Engineer: The target is dihydrofolate reductase, an enzyme of folate metabolism, from Candidatus Roizmanbacteria.

Target sequence: MTISLIAALTEKRVIGNKNRIPWHIKDDLLHFKHLTLNHTVIMGRTTFDSLMEYYKKSGRPLPDRRHVIVSRDTDYTVDLPGCFIAHSVDSALKIAVEKETAAILATASVAKGGPEGEGEVFVSGGASIFKQTIGQADRLHLTIVQGEFEGDTYFPDYSEFKKVVGKEDKKTDTGLTYTFLDLER

Starting minibinder, 68 residues: MMTLEERLRDAKERYERAKRYYAYSKRELKLIRSSYAIRVAMWEGIPWFKREMVKLKREIAELERRLA

A model of the two together, with the target as the first chain:
Amino acid sequence: MTISLIAALTEKRVIGNKNRIPWHIKDDLLHFKHLTLNHTVIMGRTTFDSLMEYYKKSGRPLPDRRHVIVSRDTDYTVDLPGCFIAHSVDSALKIAVEKETAAILATASVAKGGPEGEGEVFVSGGASIFKQTIGQADRLHLTIVQGEFEGDTYFPDYSEFKKVVGKEDKKTDTGLTYTFLDLER
Amino acid sequence: MMTLEERLRDAKERYERAKRYYAYSKRELKLIRSSYAIRVAMWEGIPWFKREMVKLKREIAELERRLA
């Protein structure tokens, strides 16, 4: 079982400024979608509530995805399939691993050589969740965006992740340069 | 059970909602400090709202013919 953080950040670790992401990289959204497809994703309550409000107000069908939502509010409830509540980061990681393991077993029932401990859970942020989880992470899926961007929100120090397991340099149609960088301890 | 007039009104309201959220999603995709999940939802929403508008245009035209 792999615990991964997934984020887009600048070389100076900026992940946001004034409640905005200062870049738009379509291929990064596709990359995130492909990596997290059929995996359990951990996110904060504020992000999850905003996501659900968008679906409900816009009239789109609710998504069918496995989420663990982190909230310190013990009265917070979610009545949706595949959505689970955790009241701490440690509990969230435990629940995510449990649900990921169960999902893998359900899909691998036919194949004896199916994924064994090859499950992956993803922490998608924000900054507070990243800071609290990075000490327990096995892998980082980073998108390093080149350029100078003002920032007030930062990804935590990741200098302990020295093993490069994947690196791919890319460029957008508008000339913005970025790198998919996969790191391990 | 909805009348044809009620169905037409509902379809027009849903069309205008899809149009608003098509524009909103395109604008906000670049400006929201949010997790990937919200940005993916908006990115996927753009083509979804476009298809929804096409579908509702056809439905509105059919209902207008039946009420004529």
């Amino acid at each position: 079982m792999t615990i991964s953080l997934i984020a887009a950040l600048t070389e100076k670790r900026v992940i946001g400024n004034k409640n905005r992401i200062p870049w738009h990289i379509k291929d990064d959204l596709l990359h995130f979608k492909h990596l997290t497809l059929n995996h359990t994703v951990i996110m904060g309550r504020t992000t999850f509530d905003s996501l659900m409000e968008y679906y409900k107000k816009s009239g789109r069908p609710l998504p069918d995805r496995r989420h663990v939502i982190v909230s310190r509010d013990t009265d917070y409830t979610v009545d949706l399939p595949g959505c689970f509540i955790a009241h701490s980061v440690d509990s969230a990681l435990k629940i995510a691993v449990e649900k990921e393991t169960a999902a893998i077993l359900a899909t691998a029932s036919v194949a004896k050589g199916g994924p064994e401990g090859e499950g992956e859970v993803f922490v998608s942020g924000g900054a507070s969740i990243f800071k609290q989880t990075i000490g327990q992470a096995d892998r980082l899926h980073l998108t390093i965006v080149q350029g100078e961007f003002e920032g007030d929100t930062y990804f935590p120090d990741y200098s302990e992740f020295k093993k490069v397991v994947g690196k791919e340099d890319k460029k957008t149609d508008t000339g913005l340069t970025y790198t998919f960088l996969d790191l391990e301890r | 059970m909805m009348t044809l007039e009620e169905r037409l009104r509902d379809a027009k309201e849903r069309y205008e909602r899809a149009k608003r959220y098509y524009a909103y999603s395109k604008r906000e995709l670049k400006l929201i400090r949010s997790s990937y999940a919200i940005r993916v939802a908006m990115w996927e929403g753009i083509p979804w709202f476009k298809r929804e508008m096409v579908k509702l245009k056809r439905e509105i035209a059919e209902l207008e013919r039946r009420l004529a």

Where does it sit?

Analyst: Its first two helices and their connecting loop meet a site formed by the target's N19 to H24 loop, the helix from K26 to K33, and the stretch from T47 to R65. Nothing here is measured in a lab; both the structures and the effects of mutations are computer predictions. Each round is compared with the best design so far, the reference.

Engineer: What does I32->K/S34->G/A37->Q do to the starting design?

Analyst: It is predicted to be beneficial. In the binder's loop, K32 trades a backbone hydrogen bond with target I21 for a bond to the P22 backbone and lies against H24, while G34 makes no lasting contact. On the second helix, Q37 reaches target T47 and S124, hydrogen bonding to the latter, where alanine only grazed the site. Binder R39 also gains bonds to the backbone of target I21 and W23, though binder E44 loses its salt bridge to K33. Added polar anchoring may explain the gain, and all three mutations enter the reference.

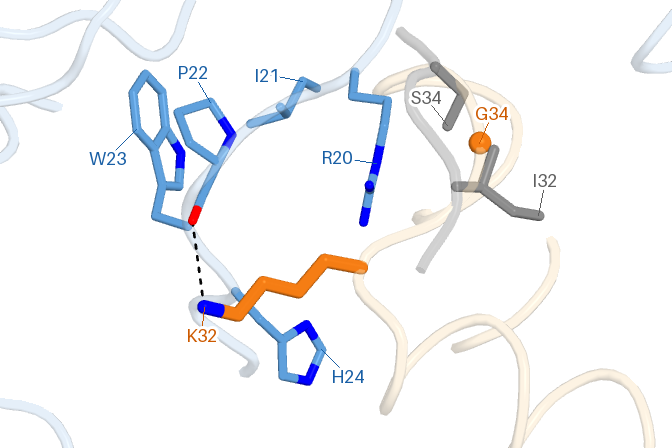
I32->K/S34->G near target R20 to H24, with the old binder overlaid on the new pose, old side chains gray, new ones orange and target residues blue. Dashes in these pictures mark polar contacts in a single prediction; the description keeps to bonds found in a majority of the models.

Engineer: And L31->M/A41->G?

Analyst: That is computed to be unfavorable. Binder position 31, on the first helix, only brushes target R20 either way. Glycine at 41 keeps the backbone bond to target R60 but loses alanine's contact with Y54 and Y55. The missing methyl group, along with glycine's poor helix propensity, is a plausible cause.

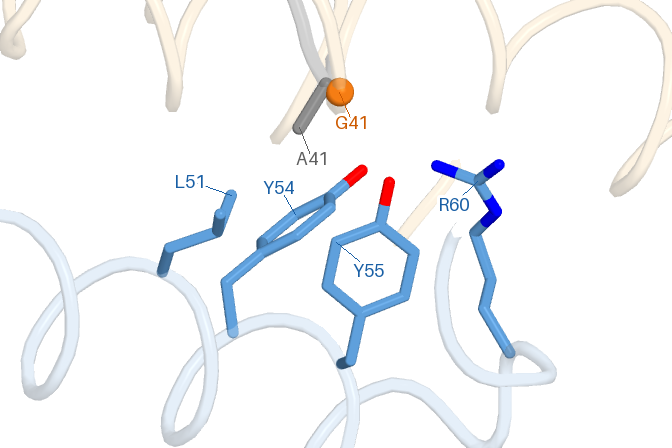
A41->G beside target Y54, Y55 and R60.

Engineer: What about K32->Q/E44->R/F49->N?

Analyst: It is predicted to be highly damaging, and no reliable complex emerges. In the reference, binder E44 lies against target K33 and pairs with R65, so arginine there could be repelled. Asparagine also replaces the ring at 49 that rests on target S58 and R60. The share due to position 32 is unknown.

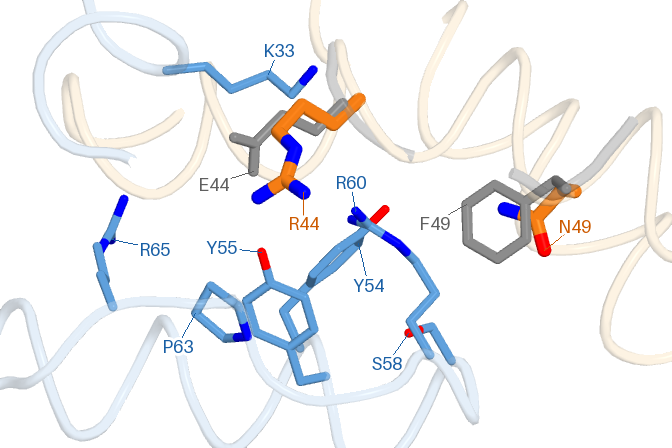
E44->R/F49->N among target K33, S58, R60 and R65.

Engineer: How does Y21->R/V40->H/A41->K fare?

Analyst: It is predicted to impair binding severely, leaving the placement uncertain. Binder Y21, on the first helix, normally lies along target K57 and S58, where another positive charge may be unwelcome. Binder V40 and A41 fit against target L29, F32, Y54 and Y55, and larger polar side chains probably crowd that surface.

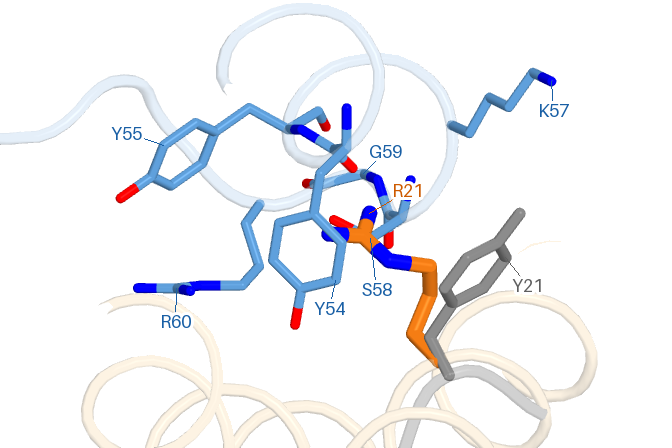
Y21->R near target K57 and S58, overlaid on the earlier pose.

Engineer: Next is L29->S/E44->Y.

Analyst: That pair is predicted to be strongly deleterious, with no trustworthy binding mode. Serine removes most of the first-helix leucine that contacts target H24, and tyrosine cannot form the salt bridge to target R65. Either loss could matter.

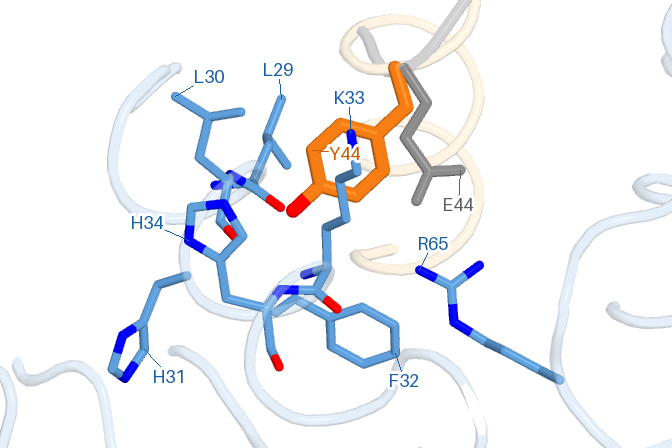
E44->Y near target K33 and R65, overlaid on the earlier pose.

Engineer: What happens with K32->Q/I38->S/F49->M?

Analyst: It is computed to be very unfavorable. Binder Q32 bonds to the backbone of target I21 and P22, and M49 still contacts target S58 and R60. The clearest loss is on the second helix, where S38 hardly reaches target S50 and L51, which isoleucine covered. That suggests nonpolar bulk matters there.

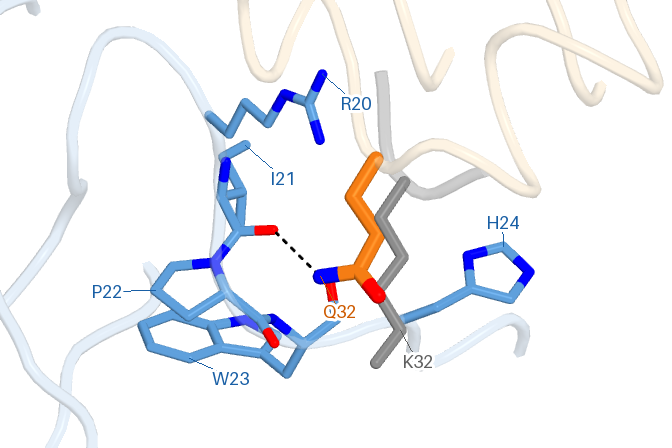
K32->Q beside target I21, P22, W23 and H24.

Engineer: And L29->A/V40->A?

Analyst: The prediction is deleterious. Binder A29 makes a backbone hydrogen bond to target H24 in place of leucine's side-chain contact. Binder A40 still touches target L29 but no longer F32, and binder R39 lets go of target I21. The smaller side chains seem to leave the interface underfilled.

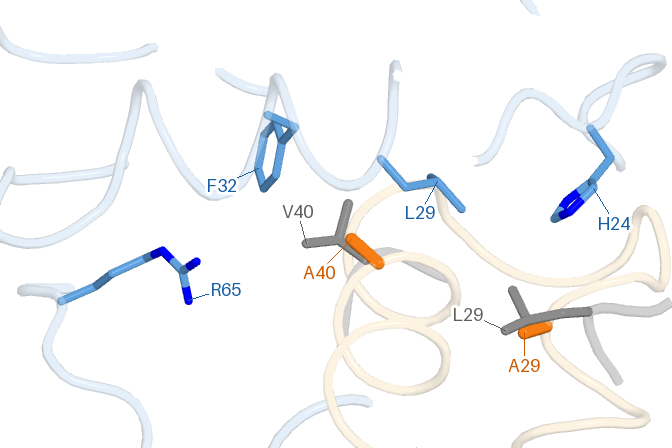
V40->A/L29->A with target H24, L29 and F32.

Engineer: What does W43->F/G45->S give?

Analyst: It is predicted to improve binding. On the second helix, F43 covers target K26, L29 and L30 as tryptophan did. Where glycine scarcely met target R60, S45 hydrogen bonds to it and contacts Y54, which binder F49 now reaches too. Binder K32 and Q37 lose their bonds to target P22 and S124, and V40 leaves target L29. The serine's contacts offer a likely explanation, but neither mutation is isolated. Both join the reference.

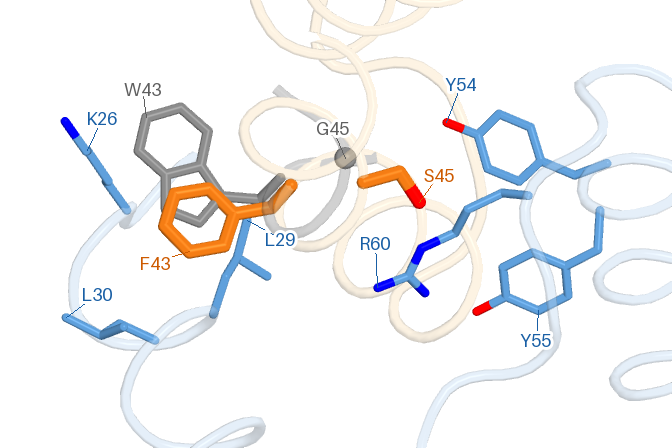
W43->F/G45->S with target K26, L29, L30, Y54 and R60.

Engineer: How about R17->S/E44->Q/F49->L?

Analyst: It is predicted to be very damaging, and the binder cannot be placed with confidence. Serine shortens the first-helix arginine that reaches target S58 and G59, and leucine replaces the ring against target Y54, S58 and R60. Glutamine keeps glutamate's shape without its charge, so attraction to target R65 probably weakens.

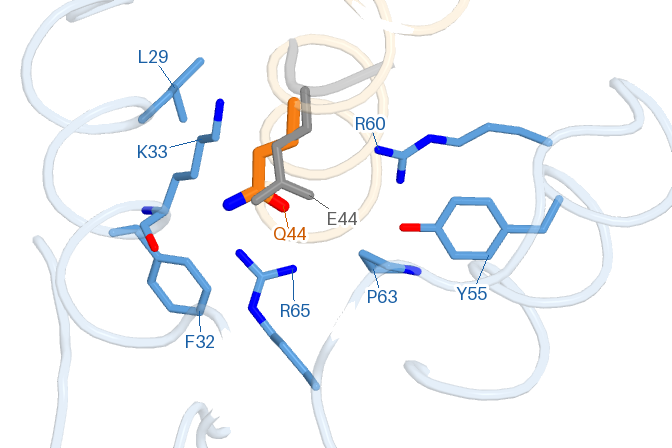
E44->Q near target K33 and R65, overlaid on the earlier pose.

Engineer: And Y21->D/R39->K?

Analyst: Binding is predicted to be heavily impaired, with no dependable structure. Lysine keeps the charge of binder R39 but lacks its branched guanidinium group, which may be needed to bridge the backbone of target I21 and W23. Aspartate also removes the ring lying along target K57 and S58.

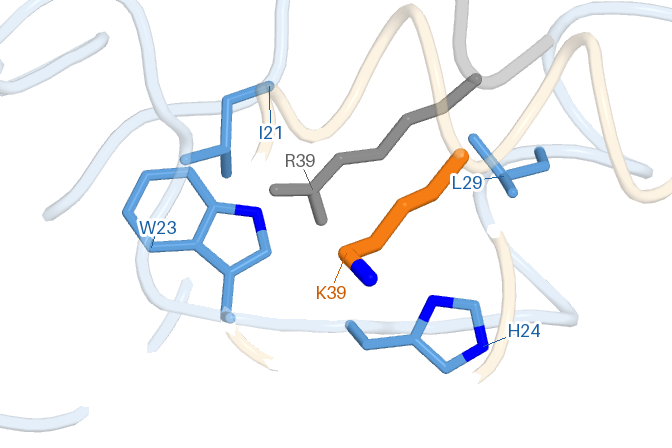
R39->K near target I21, W23 and L29, overlaid on the earlier pose.

Engineer: What comes of A41->D/E44->R/F49->Y?

Analyst: It is computed to be sharply unfavorable, and the complex is left unresolved. Aspartate puts a charge where alanine meets target Y54 and Y55, while arginine again brings a like charge toward target K33 and R65. Those seem likelier causes than the added hydroxyl at binder position 49.

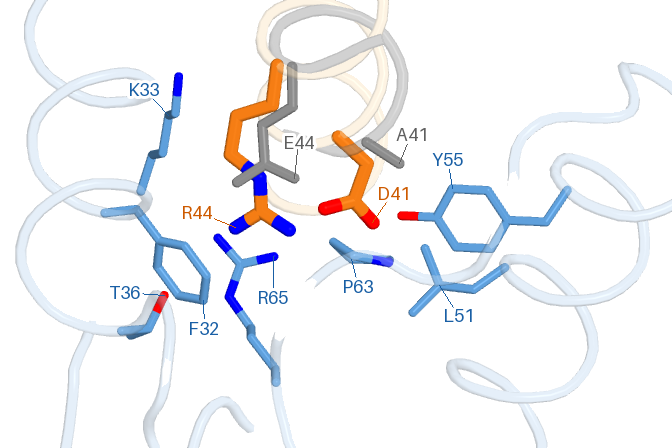
E44->R/A41->D near target K33, Y55 and R65, overlaid on the earlier pose.

Engineer: Next is V40->M/F43->W/S45->W.

Analyst: The predicted effect is strongly deleterious. Binder M40 keeps target F32 and adds K33, while W43 holds K26 and L30 but misses L29. Binder W45 contacts target Y55, R60 and P61 but gives up serine's hydrogen bond, and binder E44 loses its salt bridge to R65. Earlier references carried W43, so bulk at 40 or 45 is the likelier problem.

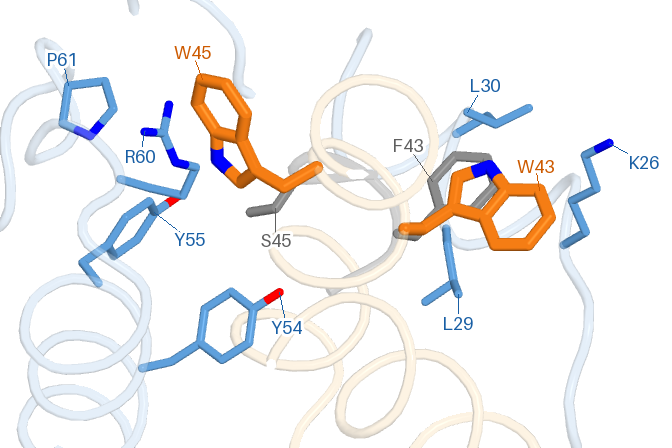
S45->W/F43->W with target K26, L30, Y55, R60 and P61.

Engineer: What about Y36->M/I38->Y?

Analyst: That is predicted to be severely damaging, without a credible docked arrangement. Binder Y36, early in the second helix, nestles among target I21, L29 and F32 and hydrogen bonds to D28. Methionine offers neither ring nor hydroxyl, and tyrosine at 38 may be too large beside target S50 and L51.

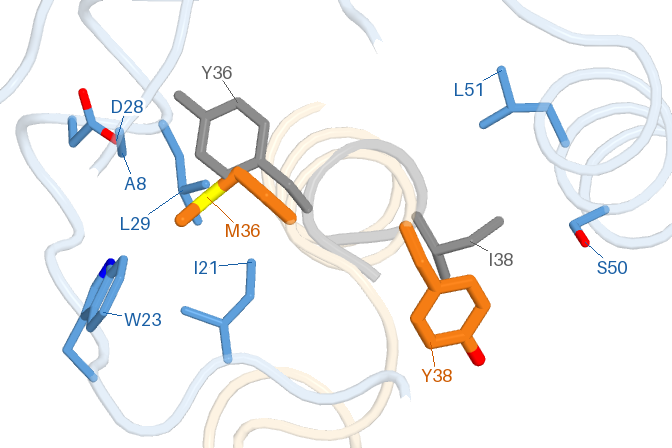
Y36->M/I38->Y near target I21, D28, S50 and L51, overlaid on the earlier pose.

Engineer: And R39->N/F43->A?

Analyst: It is computed to be highly unfavorable, and where the binder sits becomes unclear. Asparagine is probably too short for arginine's bonds to the target's I21 and W23 backbone, and alanine would leave target K26, L29 and L30 largely uncovered.

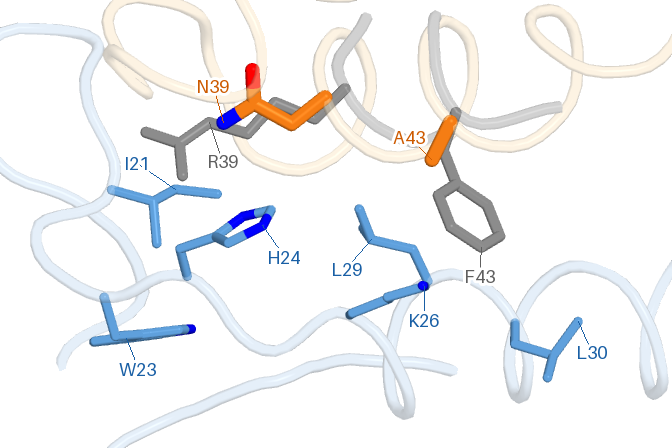
R39->N/F43->A near target I21, W23, L29 and L30, overlaid on the earlier pose.

Engineer: How does Y21->W/Q37->L fare?

Analyst: It is predicted to be neutral, so the reference stays. Binder W21 keeps target K57 and S58 and adds Y54, while L37 keeps target F32 and T47 and adds S124. Similar coverage may be enough at both positions, though opposing effects could cancel.

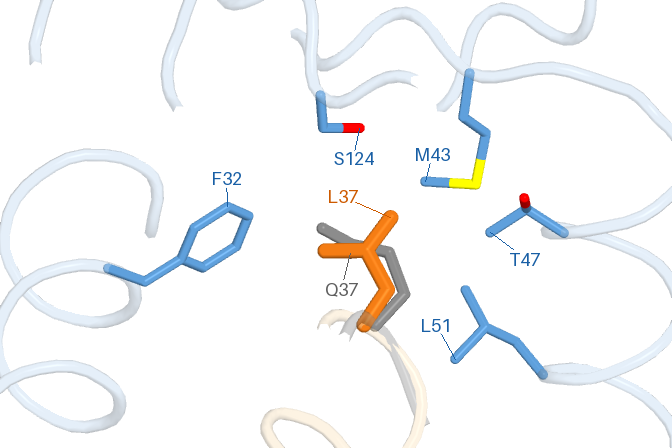
Q37->L among target F32, T47 and S124.

Engineer: What does Y24->L/I38->S do?

Analyst: It is predicted to impair binding greatly, and no convincing pose remains. The first helix loses the aromatic ring that lies against target Y54. Serine at 38 again removes the bulk facing target S50 and L51, consistent with its earlier round, though it never appears alone.

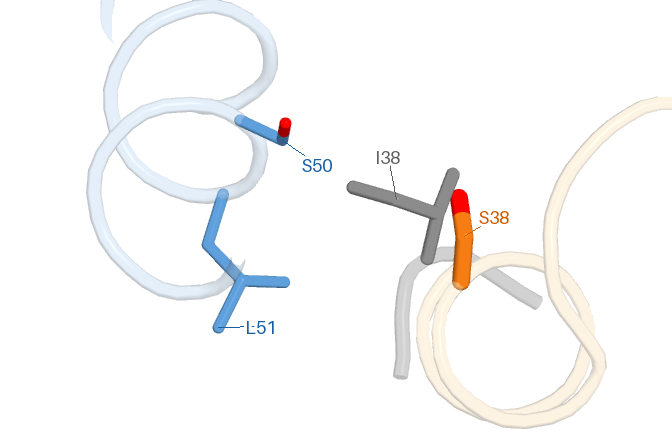
I38->S near target S50 and L51, overlaid on the earlier pose.

Engineer: And Y21->V/Y36->L?

Analyst: That is predicted to be markedly deleterious. Binder V21 still contacts target K57 and S58, plus Y54. Binder L36 retains only target F32, losing I21, L29 and the hydrogen bond to D28, and binder F49 slips off target Y54 and R60. The emptied tyrosine pocket is the likeliest cause.

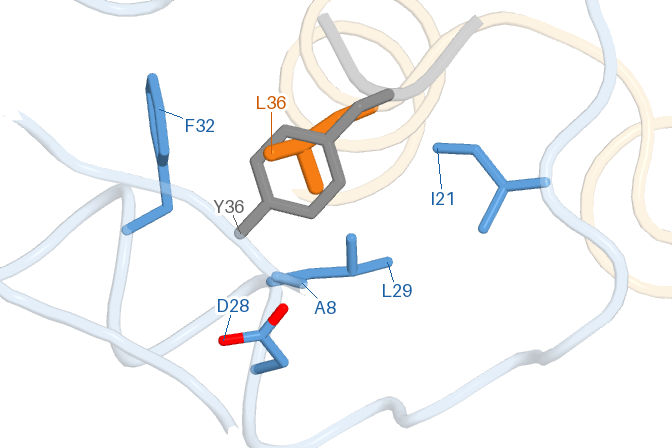
Y36->L among target I21, D28, L29 and F32.

Engineer: What about L29->H/S35->L?

Analyst: It is computed to be very unfavorable, with the binding geometry in doubt. Histidine replaces the nonpolar leucine against target H24. Binder S35, in the loop, only skims target N19 and I21, so its contacts explain little; leucine might crowd the turn.

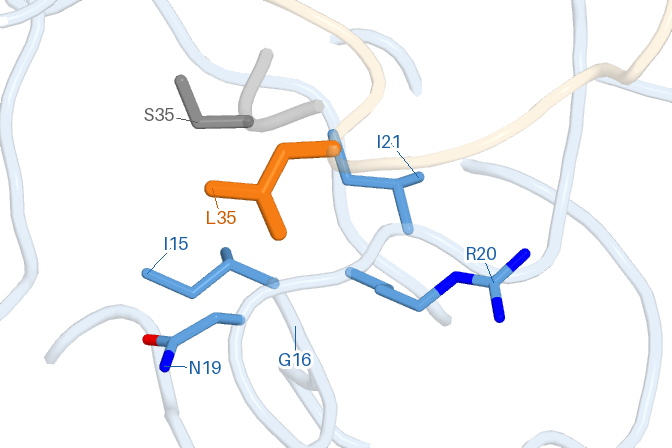
S35->L near target N19 and I21, overlaid on the earlier pose.

Engineer: Which design comes out best overall?

Analyst: The one carrying I32->K/S34->G/A37->Q/W43->F/G45->S. It is predicted to be far better than the start, with a confidently modelled interface.

Final sequence: MMTLEERLRDAKERYERAKRYYAYSKRELKLKRGSYQIRVAMFESIPWFKREMVKLKREIAELERRLA

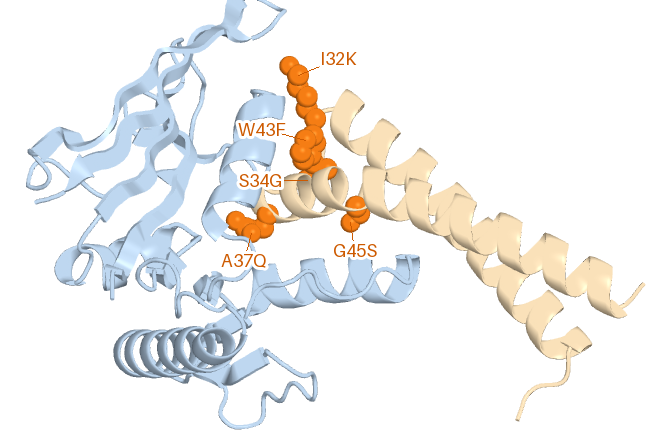
The whole final complex, with the target pale blue, the binder pale orange and side chains that differ from the start as orange spheres.

Engineer: So what does this target want from a binder?

Analyst: The predictions favor an interface carried by the second helix, although grouped mutations make each position's role an inference. The binder's Y36 fills a pocket and bonds to target D28, R39 grips the target loop's backbone, and acidic E44 pairs with target R65. Nonpolar I38 and V40 suit target L51 and F32, while small A41 and S45 fit beside target Y54, with the serine bonding to R60. Aromatic rings suit binder positions 43 and 49.

Support comes from the binder's Y24, L29, an aromatic residue at 21, and K32 and G34 in the loop. Position 37 appears to accept glutamine or leucine. The predictions argue against removing the negative charge at 44, replacing Y36 or R39, shrinking 29, 38 or 40, putting glycine or a charge at 41, and adding bulk at 40 or 45.